Engineer: The target is the bacterial DNA-directed RNA polymerase subunit omega: MARVTVEDCLDNVDNRFQLVMVATQRSRQLARGSRDAQLPWENDKPTVMALREIAAGLVDRSILNEAVEPPAAKPRPEREFND

The starting antibody Fv, numbered sequentially along each chain, is: VH: QVQLTESGPGLVAPSQSLSITCTVSGFSLTDSTVHWVRQPPGKGLEWLVVIGVLGRATYNSALKSRLSISKDNSKSQVFLKMNSLQTDDTAMYYCARSFSMDYWGQGTTLTVSS VL: DIELTQSPATLSVTPGDSVSLSCRASQSINTNLHWYQQKSHESPRLLIKYATELESGIPSRFSGSGSGTDFTLSINSVETEDFGMYFCQQSKKKPFTFGGGTKLEIK

Here is the predicted structure of the unmutated complex.
């Protein structure tokens, strides 16, 4: 399975540090459902999907300025804190 | 203390080849991309090529047939070759680090003249 | 290729004025836009990276804004050392491209 390579990802980000930051943030967005994936899921974990998106040039450093929000499909109950 | 330094031949005759070297210090070629950019006298900047941290190159398609790039990570050197030089290749040639080009060399002048 | 159009071509100001320089991309580049200053006979110097991030060592009177296709470099209270050429550059898609530049000159 050679669908994504580190070199393909590194063609689309500045360096390895930036790759880690972008992939981590994108993986969080995908795992929380706050953003839709830009490629079809192929039984991928969110981290693998994020790397596929970066390697394809669909996701870049710009996502680091985006807020991570809960899915819009249903409101979350407000958590009562009694401690 | 990041530094990039270009060295090259200065004056070259038309139809000959350019070979220039970018020597870097203060960072590793395995950690950052290096780019070549040129600037004709009194004119703007033209991006030529990048060599990636793992050695893959992407060339400006307008110049791809004449350019080749390589690097030696252990010597901290990046090598650019340009073939079939013409007078309009006369420019200052810079190497620069990273996509945002946060550090530039001082440049090396290439004059292509009979 | 992504074309970057800078305006105005020349901007004549008095020290102490505040100015804005424009860079427009021919297609969206998100925030992959960088600003450089180039003084006569010198290499370019990075001022702003990724549209809004001030580079270390650059005076705080410089700032950047914008995303997508429209970008602005602002200089609050121009100083005499600020005169020279200003270029924008995109890193969204190869080949990377530069704008034609804006000359900032003393009035």
């Amino acid at each position: 399975m050679a669908r994504v390579t580190v070199e393909d990802c590194l063609d689309n980000v500045d360096n390895r540090f930036q790759l880690v930051m972008v992939a981590t943030q994108r993986s969080r967005q995908l795992a929380r459902g706050s953003r839709d994936a830009q490629l079809p899921w192929e039984n991928d974990k969110p981290t693998v999907m994020a790397l596929r998106e970066i390697a394809a040039g669909l996701v870049d450093r710009s996502i680091l300025n985006e807020a991570v929000e809960p899915p819009a499909a249903k409101p979350r109950p407000e958590r009562e804190f009694n401690d | 203390q990041v530094q990039l330094t270009e060295s090259g031949p200065g004056l070259v005759a038309p139809s000959q080849s350019l070979s220039i070297t970018c020597t870097v210090s203060g960072f590793s070629l395995t950690d950052s991309t290096v780019h070549w950019v040129r600037q004709p006298p009194g004119k703007g900047l033209e991006w030529l090529v990048v060599i990636g941290v793992l050695g893959r190159a992407t060339y400006n398609s307008a110049l791809k047939s004449r350019l080749s790039i390589s690097k030696d990570n252990s010597k901290s050197q990046v090598f650019l070759k340009m073939n079939s030089l013409q007078t309009d290749d006369t420019a200052m040639y810079y190497c620069a680090r990273s996509f945002s080009m946060d550090y530039w060399g001082q440049g090396t002048t290439l004059t292509v003249s009979s | 290729d992504i074309e970057l159009t800078q305006s105005p071509a020349t901007l004549s100001v008095t020290p102490g004025d505040s100015v804005s320089l424009s860079c427009r991309a021919s297609q969206s580049i998100n925030t992959n836009l960088h600003w450089y200053q180039q003084k006569s006979h010198e290499s370019p110097r990075l001022l702003i990276k990724y549209a809004t991030e001030l580079e270390s060592g650059i005076p705080s009177r410089f700032s950047g804004s914008g995303s997508g296709t429209d970008f602005t470099l602002s200089i609050n209270s121009v100083e005499t050392e600020d005169f020279g050429m200003y270029f924008c550059q995109q890193s969204k898609k190869k080949p990377f491209t530069f704008g034609g530049g804006t000359k900032l000159e003393i009035k």

Analyst: All structures and binding changes here come from computational predictions, not laboratory measurements.

Engineer: What does the first step, light N32H, do?

Analyst: Computed binding goes down sharply. Light N32, in CDR-L1, hydrogen-bonds to target D60, and with histidine the antibody has no reliable placement. The ring may be too bulky for this polar contact. The starting design remains the reference, the best so far and the base for the next edit.

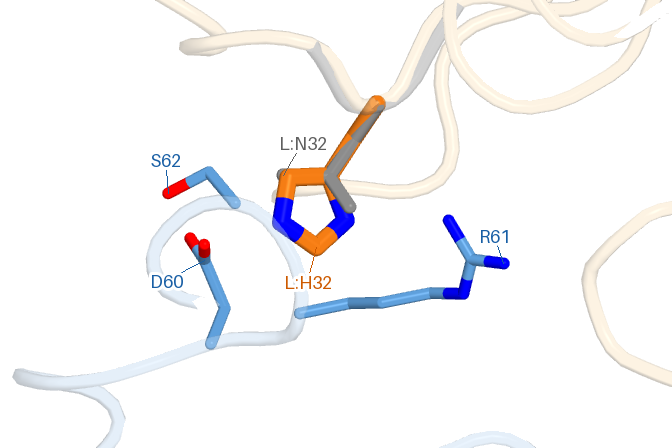
Light N32H overlaid on the earlier pose, with the old side chain gray, the new one orange and target D60, R61 and S62 blue. Here and below, any dashes link polar atoms that lie close in one sampled model; the text follows the consensus of the predictions, so the two can differ.

Engineer: How about heavy V53T?

Analyst: Computed binding goes up, and this becomes the reference. The CDR-H2 valine only grazes target L10 and R16, whereas threonine, similar in size but polar, rests against target N15. Nearby, heavy D31 gains a backbone hydrogen bond to target N15, and heavy T30 loses one to target R16. Heavy R56 rearranges its hydrogen bonding to target E7 and loses that salt bridge, while light K49 approaches the similarly charged target R61. With so much moving, the cause is uncertain.

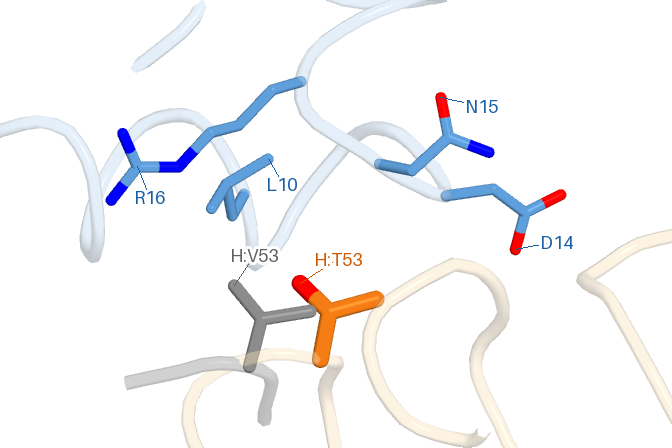
Heavy V53T with target L10, D14, N15 and R16.

Engineer: What happens with heavy F99I?

Analyst: It sends computed binding far down. Heavy F99, in CDR-H3, lies against target N12, V13 and D14 and makes a backbone hydrogen bond to that aspartate. Isoleucine yields no trustworthy pose, perhaps because a branched chain cannot cover this loop as a flat ring does.

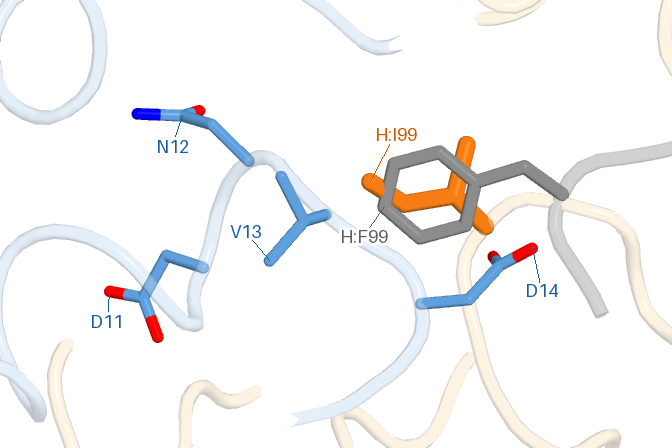
Heavy F99I with target D11, N12, V13 and D14.

Engineer: And light Y50E?

Analyst: Computed binding drops steeply. This CDR-L2 tyrosine sits against target R61 and S62, with a backbone hydrogen bond to target N65. Glutamate could in principle pair with the arginine, but no dependable complex emerges, suggesting that charge cannot replace the ring's packing.

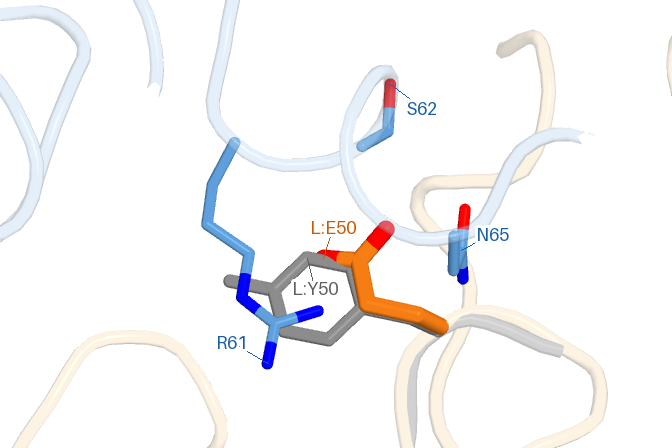
Light Y50E overlaid on the earlier pose, with target R61, S62 and N65.

Engineer: What does heavy D31N change?

Analyst: Computed binding goes up, so the edit joins the reference. Both residues make the same backbone hydrogen bond from CDR-H1 to target N15, and heavy R56 regains its salt bridge with target E7. Removing a negative charge near an acidic stretch of the target may be what helps.

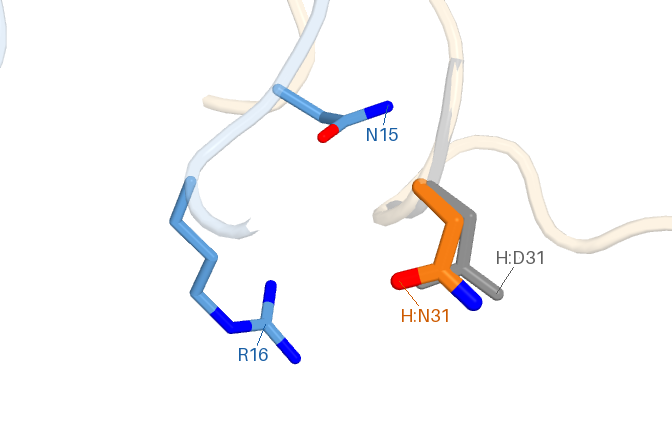
Heavy D31N with target N15 and R16.

Engineer: How does heavy R56S + heavy F99V fare?

Analyst: Computed binding goes down a long way. In the reference, heavy R56 forms salt bridges with target E7, D8 and D11, while heavy F99 covers the adjoining loop. With serine and valine, the pose is too uncertain to read. Lost charge and lost packing are both plausible causes, and this step cannot separate them.

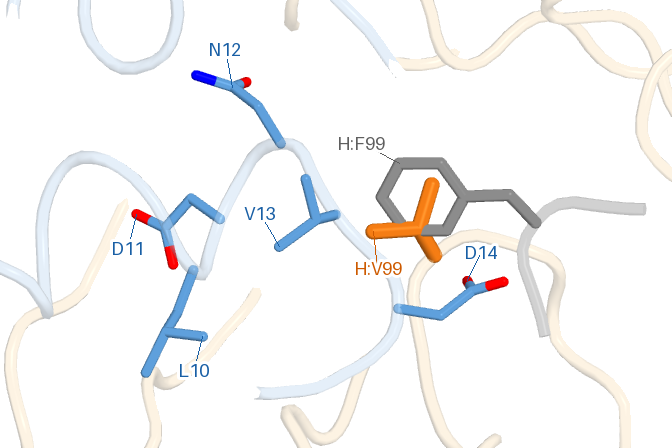
Heavy F99V with target L10, D11, N12, V13 and D14.

Engineer: What about the reversal, heavy T53V?

Analyst: Computed binding is about level. Threonine contacts target N15, and valine now contacts both target L10 and N15. The hydroxyl therefore seems dispensable once heavy N31 is present. The reference keeps threonine.

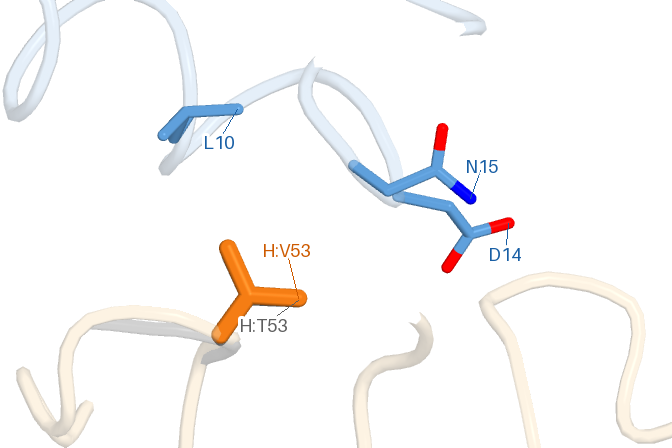
Heavy T53V with target L10, D14 and N15.

Engineer: What comes of heavy G52N + light K92R?

Analyst: Together they raise computed binding, and both enter the reference. Heavy G52 has no stable contact, whereas asparagine hydrogen-bonds to the backbone of target L10. In CDR-L3, light R92 keeps the lysine's salt bridge with target D60 and its hydrogen bond to the backbone of target G57. Heavy R56 loses its hydrogen bond and salt bridge to target E7. The asparagine's new bond could explain the gain, but neither edit appears alone.

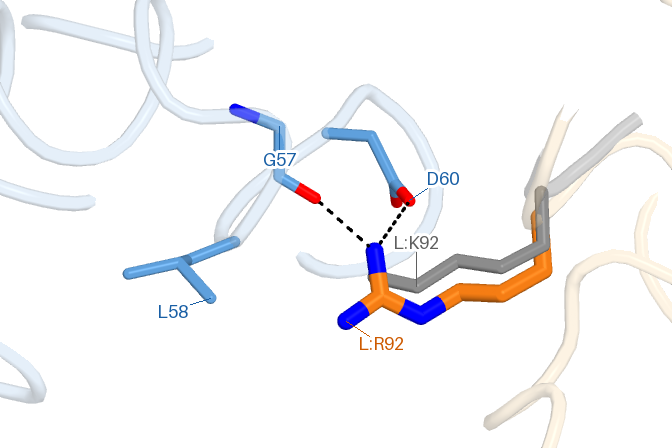
Light K92R with target G57, L58 and D60.

Engineer: And light E53S?

Analyst: Computed binding falls heavily. Light E53, in CDR-L2, makes a salt bridge with target R61 and a hydrogen bond to target N65, while serine holds no lasting contact. The pose shifts, light T31 and Y50 lose their hydrogen bonds to target N65, and heavy N52 loses its bond to target L10. The glutamate appears to help orient the whole antibody.

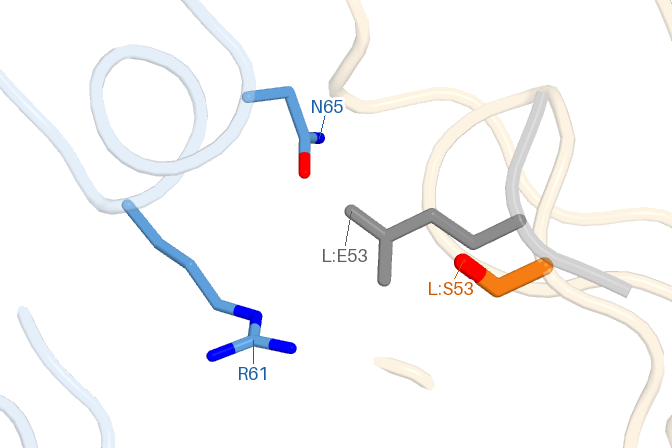
Light E53S with target R61 and N65.

Engineer: What does light E53I do there?

Analyst: It also takes computed binding far down, and the complex cannot be placed with confidence. Isoleucine's side chain can form neither the salt bridge nor the hydrogen bond. Taken with serine, this suggests a need for glutamate's charge and reach.

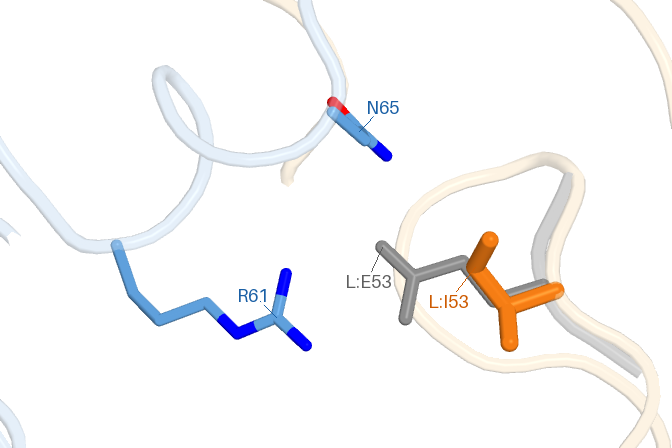
Light E53I overlaid on the earlier pose, with target R61 and N65.

Engineer: How does heavy T30I turn out?

Analyst: Computed binding is essentially unchanged. Threonine only brushes target R16, and isoleucine has no consistent partner, so this position seems peripheral. The edit is not kept.

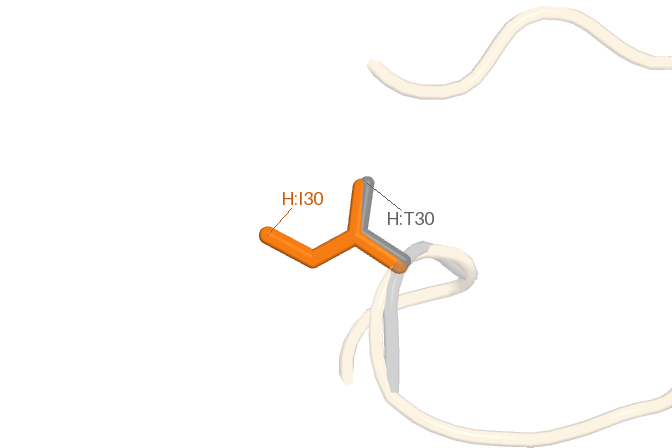
Heavy T30I, with no target residue near enough to draw.

Engineer: What about light N32Q + light K94R?

Analyst: The pair brings computed binding down sharply. Light N32 hydrogen-bonds to target D60 and S62, but the longer glutamine merely leans on them. Light E53 also loses its bond to target N65. Light R94 keeps the lysine's hydrogen bond to the backbone of target D11 and adds one to target N12. The lost bonds may outweigh that addition, though either edit could be responsible.

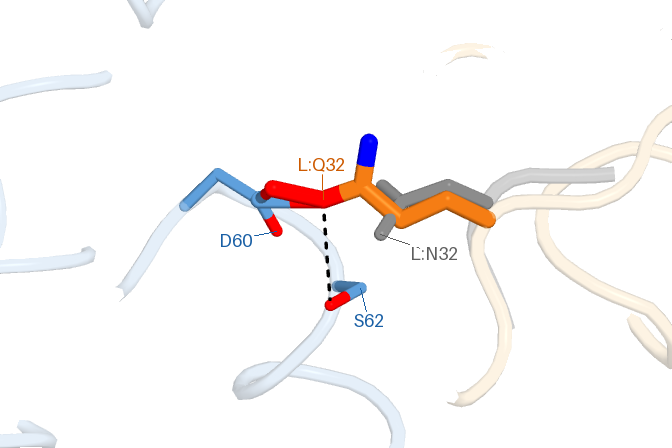
Light N32Q with target D60 and S62.

Engineer: And light N32P?

Analyst: Computed binding goes far down. Proline cannot donate hydrogen bonds and scarcely reaches target D60 and S62. Light R92 loses its salt bridge with target D60, and light T31 and Y50 lose their bonds to target N65. New contacts from heavy N52, light R92 and light K94, to target D11, L58 and N12 respectively, apparently fail to compensate.

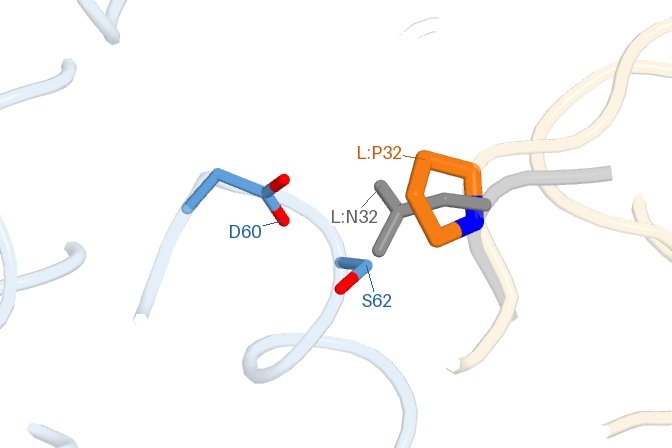
Light N32P with target D60 and S62.

Engineer: What happens with heavy F99L?

Analyst: There is a large drop in computed binding. Leucine preserves the packing against target V13 and D14 and the backbone hydrogen bond, but misses target N12. Heavy N52 swaps its bond to target L10 for one to target D11, and heavy R56 stops resting on target E7. As with isoleucine, an aliphatic chain seems a poor substitute for the broad ring.

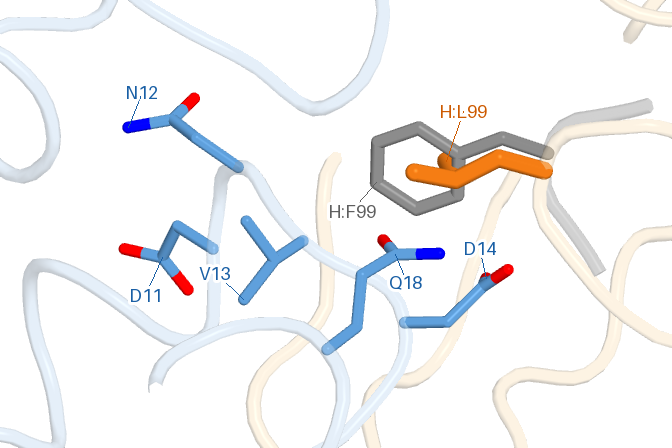
Heavy F99L with target D11, N12, V13, D14 and Q18.

Engineer: How does light Y50Q fare?

Analyst: Computed binding goes down steeply. Tyrosine's contacts with target R61, S62 and N65 give way to an unresolved pose. Since neutral glutamine fares like glutamate, the missing ring is a likelier explanation than charge.

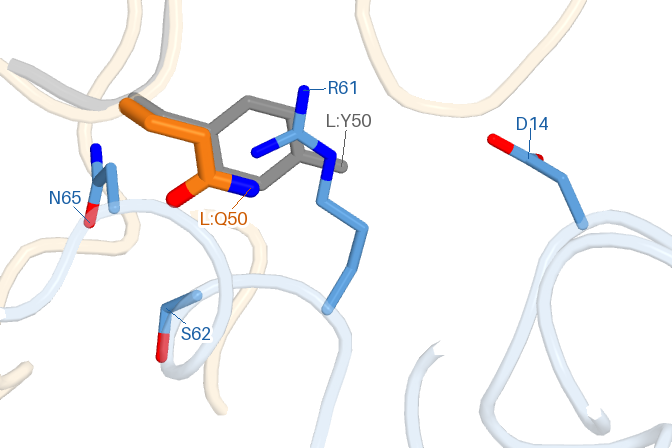
Light Y50Q overlaid on the earlier pose, with target D14, R61, S62 and N65.

Engineer: Which design is best overall?

Analyst: The one carrying heavy D31N + heavy G52N + heavy V53T + light K92R. Its computed binding is far above the starting design's, and its interface is confidently predicted.

Its sequence is: VH: QVQLTESGPGLVAPSQSLSITCTVSGFSLTNSTVHWVRQPPGKGLEWLVVINTLGRATYNSALKSRLSISKDNSKSQVFLKMNSLQTDDTAMYYCARSFSMDYWGQGTTLTVSS VL: DIELTQSPATLSVTPGDSVSLSCRASQSINTNLHWYQQKSHESPRLLIKYATELESGIPSRFSGSGSGTDFTLSINSVETEDFGMYFCQQSRKKPFTFGGGTKLEIK

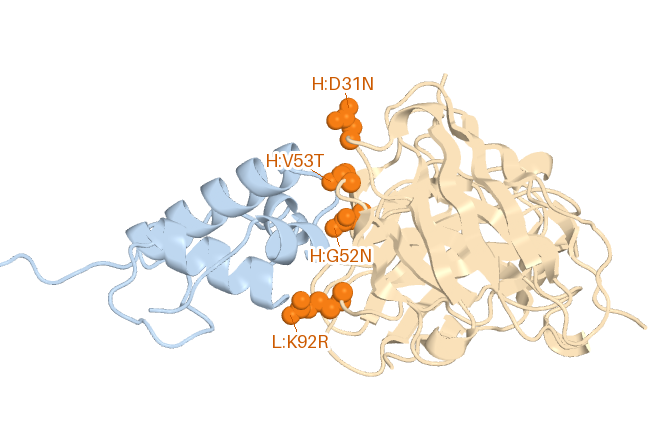
The whole final complex, with the target pale blue, the binder pale orange and side chains that differ from the start as orange spheres.

Engineer: So what does this target want from a binder?

Analyst: The predictions favor gripping two patches. On the target's acidic helix and loop from E7 to N15, they favor phenylalanine at heavy 99 to cover the loop, and neutral asparagine over aspartate at heavy 31. Heavy 53 then accepts threonine or valine, and heavy 30 seems to matter little. The best design also has heavy N52 bonding to the target backbone and heavy R56 pairing with target D8 and D11, though neither contribution is isolated.

On the target patch from G57 to N65, they favor a short hydrogen-bonding asparagine at light 32, an aromatic tyrosine at light 50 and a glutamate at light 53 facing target R61. A positive side chain at light 92 complements target D60.

They argue against replacing either ring with an aliphatic or flexible polar chain, removing the acid at light 53, or reshaping light N32. Even a seemingly mild swap, such as phenylalanine to leucine, can cost much of the computed binding.